# Mutating an antibody Fv against ThiS

The target was the thiamine biosynthesis protein ThiS from a Euryarchaeota archaeon. The site on it combined several loops with part of a helix and a short hydrophobic stretch of strand.

Target sequence: MRISITYQGTNQFVDSEKNISIKEVLIKAGINSSMVLVCNNNQIIPQTSIINSDIELEIIDVGSGG

Starting Fv: VH: QVQLQQSGAELMKPGASVKISCKATGYTFTSNDMEWVKQRPGHGLEWIGEINPGVGYAHYNEKFKGKATFTADKSSNTAYMQLSSLTSEDSAVYYCARDADTPDDLVEYWGQGTSVTVSS VL: DIKMTQSPSSMYASLGERVTITCKASQDIYDFLNWFQQKPGKSPKTLIYRSDNLDDGVPSRFSGSGSGQDYSLTISSLEYEDMGIYYCLQYYGDPPTFGSGTKLEIK

Predicted starting complex, target first:
């Protein structure tokens, strides 16, 4: 399967032969999971979700107030 | 050492609300999700939901939507679960639990549990 | 919801015996399964993650196996400290769901 990622104006792919969590996708893409929301089709998806087919993810930085 | 310290036992009346705390030490609080689990004799274990304390996003088991509300306070490294409109069905031991540092593990570390008793 | 059917619900075994506990999922869960041990009056403790990976500090007599819908926890040589209740948890589906538990007692 192919996971398509849009983050900070750039595009990249994570390919996986096996089902994979969004958290692992973020690690493979070098994205800090504590700093982002993950969206698919304009809906927030938990980072613990398991991906089992091709998907497009939009990764959104969460601004620190502190 | 990762440690999750939960608040003490609660004796509650029907219709009230209760807020359970889970203070995290021994790791960076925002680096891992916090899970919440209900244990009731004869009903086993039920997953209530989880919160990402870094971004504040919570995800709930549909069965507990409207019952449970999660928050996290990054300044005190403490996760909270509020249970509303208490009934006898809410009498249980409640656990917080942290996921592992590896992405393939949902629950690695457990708090000591908080007993909630709702009087009839 | 994915149903986890755990067997047996309780069992007696002797010290040094090989013990096997099983969980069957109502659909494929692709190895997204943990095993936990809970001793009386204590919180659960994670033993195995992702079906067959031993958690840190867990004795090597514990092992996990399985695929698809069928998963097992094995204790190669039972010790007194292994008494308690064992649970599986699948986290492939939303919501994650637990097995009903297996009470292990030493005769």

Residues are numbered sequentially along each chain, not by an antibody convention, and binder residues are labelled VH or VL. All structures and binding effects were model predictions, so experiments might show something different. Each round mutated the best design so far, called the parent.

## Round 1: VL Y30R

VL Y30, in CDR-L1, grazed target N19 and was changed to arginine. With this mutation, the binder was predicted to bind less avidly. The variant could not be placed reliably on the target, so no contact explained the loss. The starting design remained the parent.

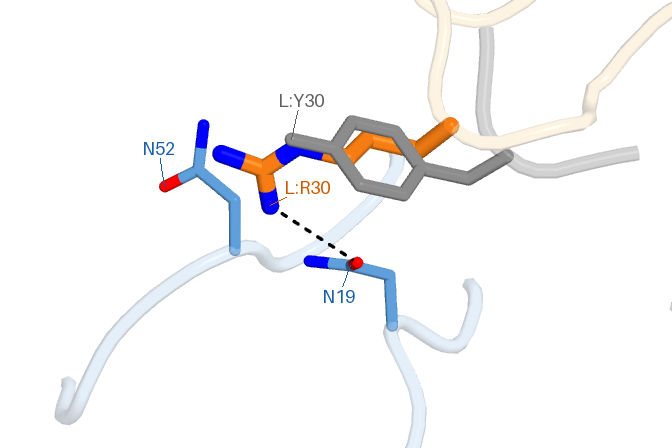
VL Y30R near target N19 and N52, with the old side chain gray, the new one orange and target residues blue. Each close-up shows one of several predicted models, with close polar atoms joined by dashes; the text follows the consensus of the predictions, so the two can differ.

## Round 2: VH S31D and VL Y30G

VH S31, in CDR-H1, brushed target S34 and became aspartate, while VL Y30, beside target N19, became glycine. Once both were in place, the modelled binder held the target more tightly, and it became the parent.

The backbone of VH D31 hydrogen-bonded to target K23, which lost its salt bridge to VH D99. VL G30 made no lasting contact. Elsewhere, VH D104 gained hydrogen bonds to target S21, and VL Y92 settled against target N52. The interface may have seated itself better, but neither mutation could be credited alone.

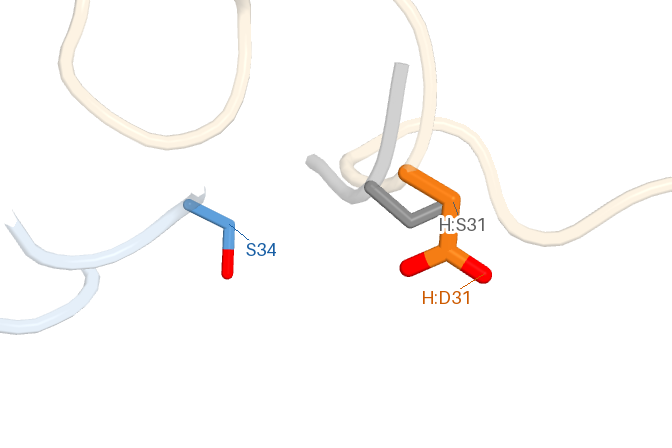
VH S31D beside target S34.

## Round 3: VH N32Y and VH D101L

VH N32, in CDR-H1, lightly touched target K23 and became tyrosine. VH D101, in CDR-H3, had no regular partner and became leucine. Predicted recognition was much poorer than in the parent, which was kept. No dependable model of the complex emerged, and the effects of added bulk and lost charge could not be separated.

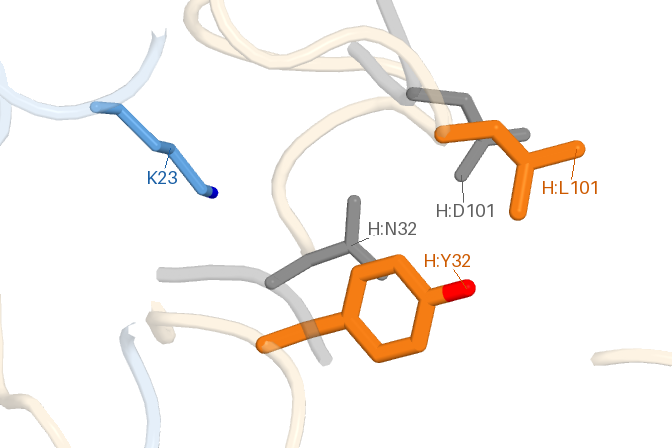
VH N32Y and VH D101L with target K23.

## Round 4: VH P103E

VH P103, in CDR-H3, rested on E24 and I27 of the target helix. Modelling glutamate in its place suggested far poorer binding, and the mutation was dropped.

VH E103 still met target E24 but no longer I27, and VL Y92 lost its packing against target N52. The likely costs were lost nonpolar contact, adjacent negative charges and a loop no longer stiffened by proline.

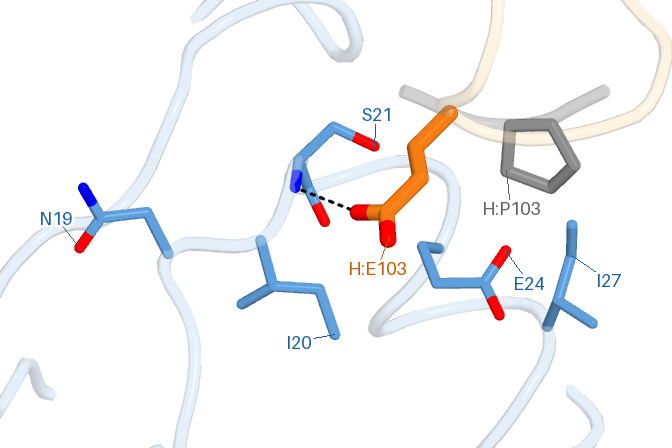
VH P103E near target S21, E24 and I27.

## Round 5: VH D101L and VH P103E

The same replacement of the helix-facing proline was paired with leucine at the noncontacting VH D101. Following these mutations, the target was expected to be bound worse than by the parent, which stayed.

VH E103 had no stable contact, VH L101 skimmed target K23 and I27, and VL R50 hydrogen-bonded to the backbone of target N19. The penalty was smaller than for VH P103E alone, perhaps because leucine offset the added charge or partly covered the helix.

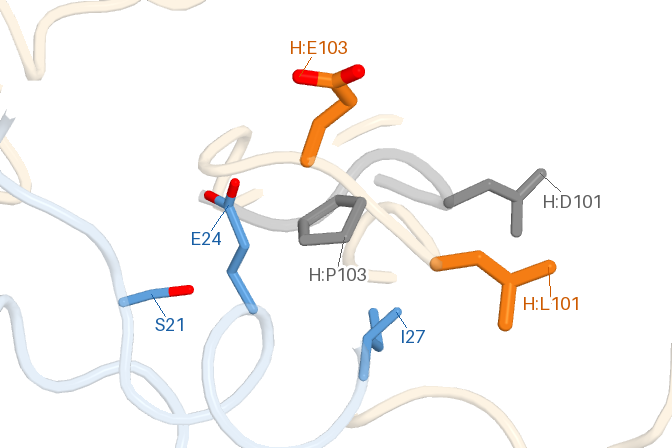
VH P103E and VH D101L with target S21, E24 and I27.

## Round 6: VL Y91L

VL Y91, in CDR-L3, just reached target I50 and was replaced by leucine. The computed affinity trailed that of the parent, so tyrosine was retained.

Leucine made only glancing contact with target T48 and I50. The VH D99 salt bridge returned, but VH E50 stopped packing against target T48, and hydrogen bonds from VH D31 to target K23 and VH D104 to the target S21 backbone disappeared. The aromatic ring may have supported neighbouring loops.

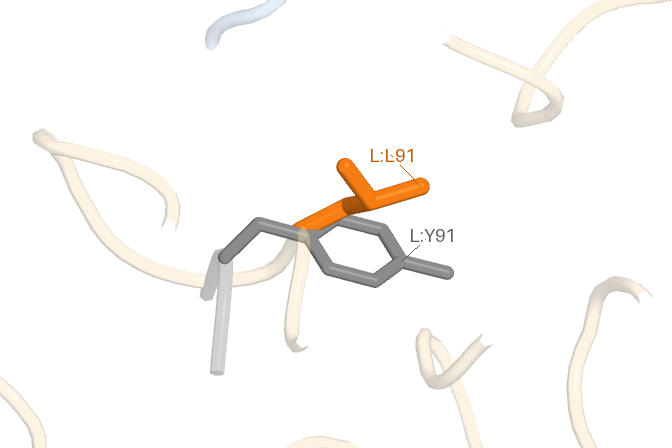
VL Y91L, with no target residue close enough to draw.

## Round 7: VH V55L

VH V55, in CDR-H2, nestled among target S34, M35, V36, L37 and V62. With leucine there, the binder was predicted to bind far less avidly, and valine stayed. The variant had no trustworthy bound structure. Leucine is also hydrophobic but reaches farther, so it plausibly crowded a closely fitting patch.

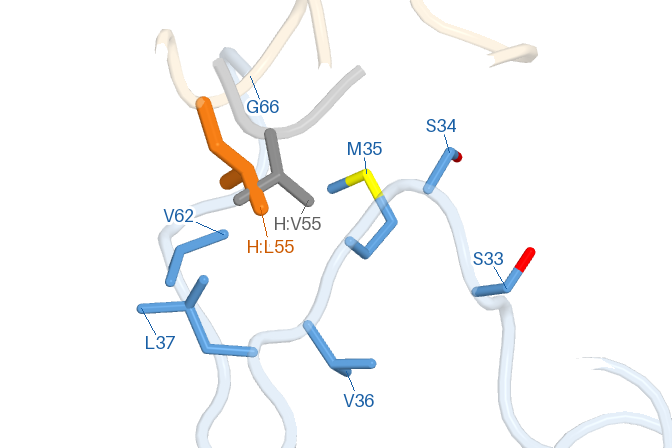
VH V55L against target S34, M35, V36, L37 and V62.

## Round 8: VH N52D and VH D101L

VH N52, in CDR-H2, lay at the fringe of target S33 and Q47. It became aspartate, and the noncontacting VH D101 became leucine. Once mutated, the modelled binder held the target much more loosely and was set aside.

Its placement was too uncertain to assign contacts. Aspartate adds a charge and removes a side-chain hydrogen-bond donor, which may have mattered, although this round did not isolate it.

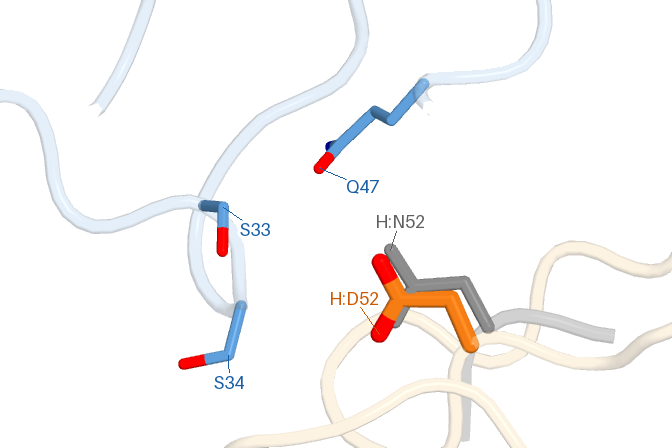
VH N52D near target S33, S34 and Q47.

## Round 9: VH E108L

VH E108, at the base of CDR-H3, had no persistent target contact. In the leucine variant, predicted recognition was poorer than in the parent, so glutamate remained.

Leucine did not engage the target either. VH D31 lost its bond to target K23 and VL Y92 its packing against target N52, suggesting an indirect effect on how the loops sat.

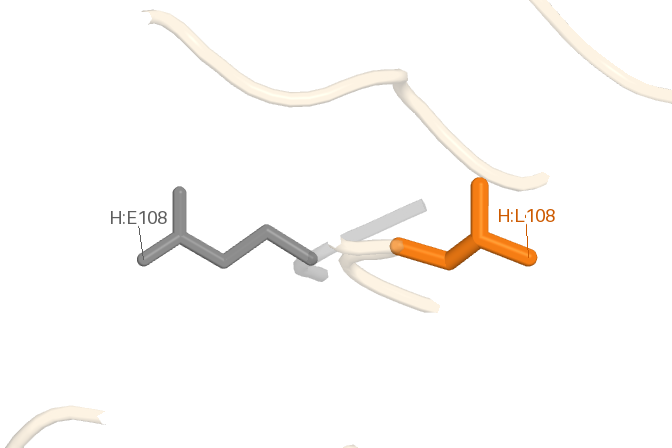
VH E108L, with no target residue within drawing distance.

## Round 10: VH V107E

The neighbouring VH V107 also lacked a consistent target partner. Modelling glutamate there suggested much poorer binding, and the parent was unchanged.

Glutamate gained no contact, while VH D104 lost its hydrogen bonds to target S21. Another charge in an already acidic CDR-H3, replacing a nonpolar side chain, may have distorted the loop.

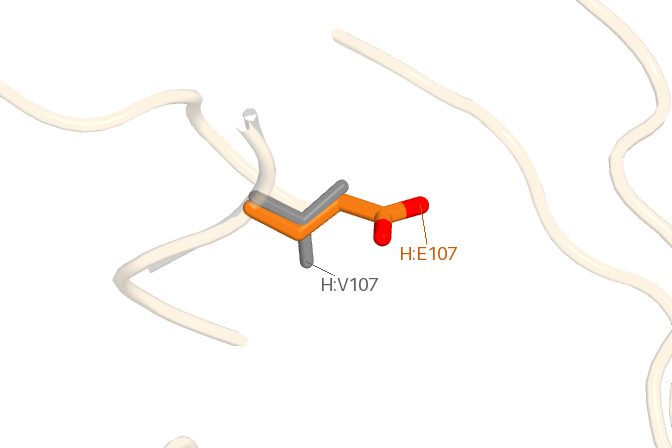
VH V107E, with no target residue near enough to show.

## Round 11: VH N52Q

VH N52, in marginal contact with target S33 and Q47, was lengthened to glutamine. Following this mutation, the target was expected to be bound better, and the variant became the parent.

VH Q52 packed against target Q47. The VH D99 salt bridge to target K23 returned, while the bonds from VH D31 to target K23 and VH D104 to target S21 were lost. The extra methylene probably let a neutral amide span a gap that asparagine scarcely crossed.

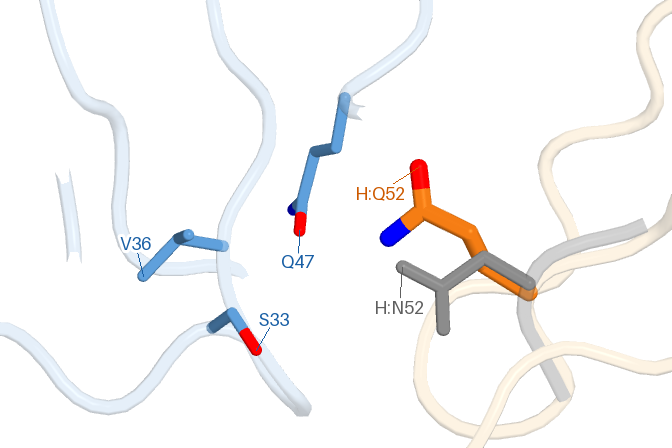
VH N52Q with target S33, V36 and Q47.

## Round 12: VH Q52D and VH P103E

VH Q52, against target Q47, became aspartate. VH P103, now lying on target K23, E24 and I27, became glutamate. The computed affinity fell far behind that of the parent, and both mutations were discarded.

No reliable complex was obtained. The result agreed with earlier rounds that placed acids at these positions, without showing how much each contributed.

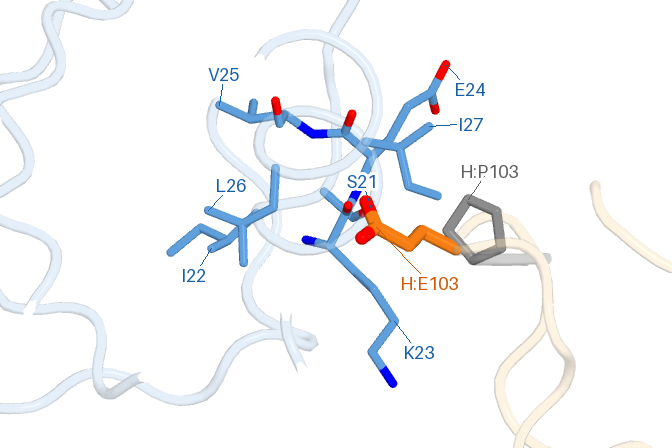
VH P103E, with the variant laid onto the earlier design's pose, beside target residues S21 to I27.

## Round 13: VL F32V

VL F32, in CDR-L1, spanned target N19 and I50. With valine there, the binder was predicted to bind less avidly, so phenylalanine was kept.

Valine reached only target I50. VL Y92 shifted its packing from target I50 to N52, and VH D31 regained its bond to target K23. The smaller side chain apparently covered too little of these target loops.

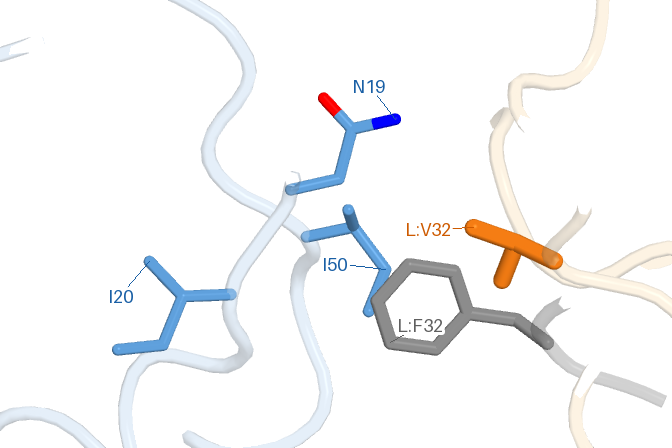
VL F32V near target N19, I20 and I50.

## Round 14: VH D101L

VH D101, still without a steady partner, was changed to leucine on its own. Once mutated, the modelled binder held the target about as before, and the parent was retained.

Leucine made no lasting contact. VH Y57 gained a hydrogen bond to the backbone of target I44, and VH D99 lost its salt bridge. This neutral result pointed to VH N32Y and VH N52D as the likelier liabilities in rounds 3 and 8, although the parent had since changed.

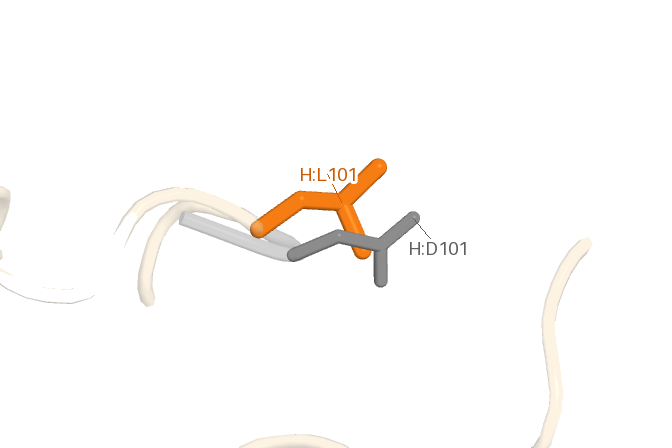
VH D101L, with no target residue close enough to draw.

## Round 15: VH A100G

VH A100, another CDR-H3 residue without sustained target contact, was trimmed to glycine. Predicted recognition improved, and this variant became the parent.

Glycine had no regular contact either. Target K23 exchanged its salt bridge with VH D99 for a hydrogen bond to the VH D31 backbone. That exchange did not clearly explain the gain, but glycine's backbone freedom may have eased the loop's fit.

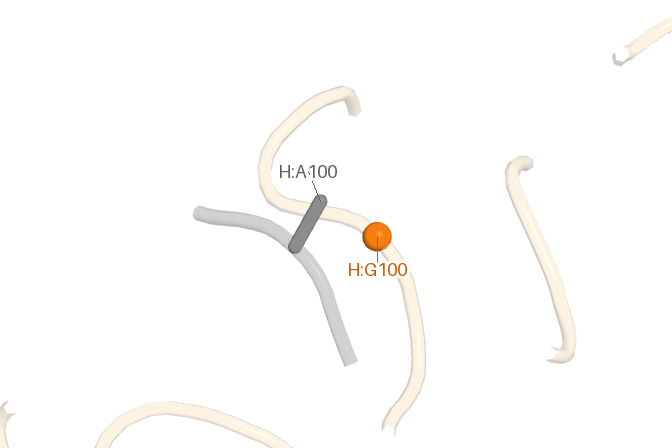
VH A100G, with no target residue within drawing distance.

## Round 16: VH V55I

VH V55, seated against target M35, V36, L37 and V62, became isoleucine. The computed affinity trailed that of the parent, and valine was kept.

Isoleucine lost contact with target V36 but preserved the rest. Both larger side chains tried here had now fared worse, suggesting that fit mattered more than added hydrophobic surface.

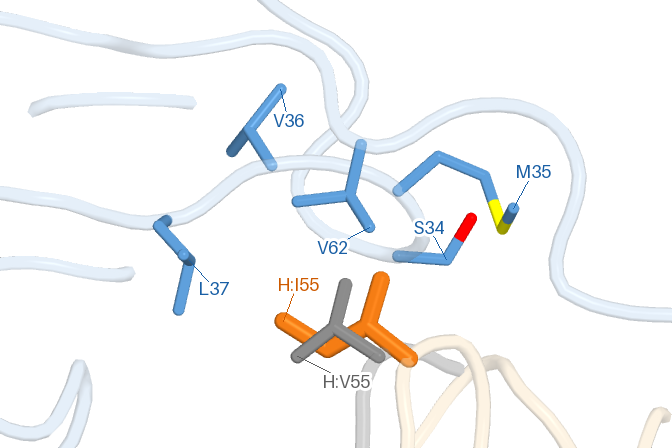
VH V55I against target S34, M35, V36, L37 and V62.

## Round 17: VH T30K and VH P103R

VH T30, in CDR-H1, grazed target S34 and became lysine. VH P103, on target E24 and I27, became arginine. Following these mutations, the target was expected to be bound worse, and neither was carried forward.

VH K30 hydrogen-bonded to target S34 and the VH D99 salt bridge returned, but VH R103 made no stable contact despite being opposite in charge to target E24. Losing proline's shape and packing was a plausible cause, though the mutations were not tested separately.

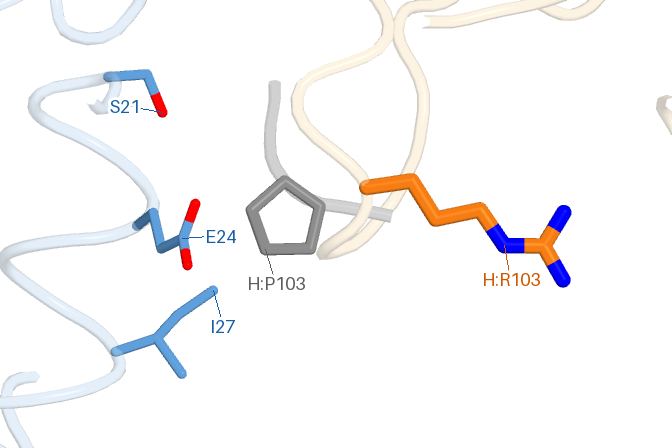
VH P103R near target S21, E24 and I27.

## The final design

The best design came from round 15 and carried VH S31D, VH N52Q, VH A100G and VL Y30G. It was predicted to bind far better than the starting Fv, with a confidently modelled interface.

Final Fv: VH: QVQLQQSGAELMKPGASVKISCKATGYTFTDNDMEWVKQRPGHGLEWIGEIQPGVGYAHYNEKFKGKATFTADKSSNTAYMQLSSLTSEDSAVYYCARDGDTPDDLVEYWGQGTSVTVSS VL: DIKMTQSPSSMYASLGERVTITCKASQDIGDFLNWFQQKPGKSPKTLIYRSDNLDDGVPSRFSGSGSGQDYSLTISSLEYEDMGIYYCLQYYGDPPTFGSGTKLEIK

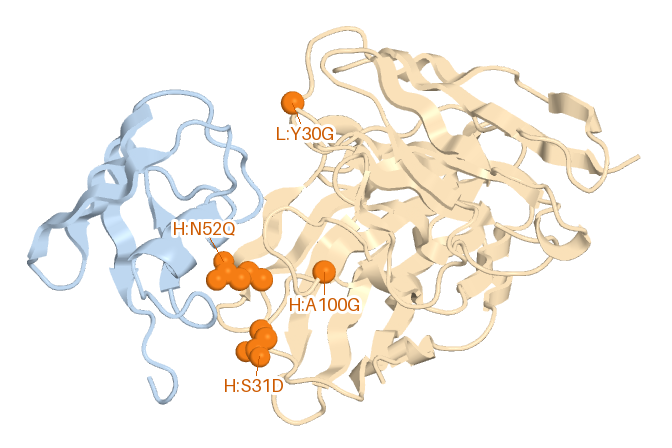
The whole final complex, with the target pale blue, the binder pale orange and side chains that differ from the start as orange spheres.

## What this target wants from a binder

The predictions favored closely fitted nonpolar contacts: a compact valine at VH 55 against target M35, V36, L37 and V62, a proline at VH 103 on the helix, and an aromatic ring at VL 32 across target N19 and I50. At VH 52 they favored glutamine, a long neutral amide, which in the final model hydrogen-bonded to the backbone of target S33 and V36.

Other contacts were never tested by mutation. VH Y57 lay on target L37, I44 and P46, with VH H59 also on P46. VH E50 hydrogen-bonded to target T48 and VH L106 packed against it, while VL Y92 covered target I50 and bonded to N52. Around this core, the models preferred glycine at VH 100 and the pairing of VH D31 with VL G30.

The predictions argued against enlarging VH 55, shrinking VL 32, placing arginine at VL 30 or a charge at VH 103, and probably against aspartate at VH 52 or tyrosine at VH 32. They also favored keeping VL Y91, VH V107 and VH E108, whose replacements weakened predicted binding even though these residues had little or no direct contact with the target.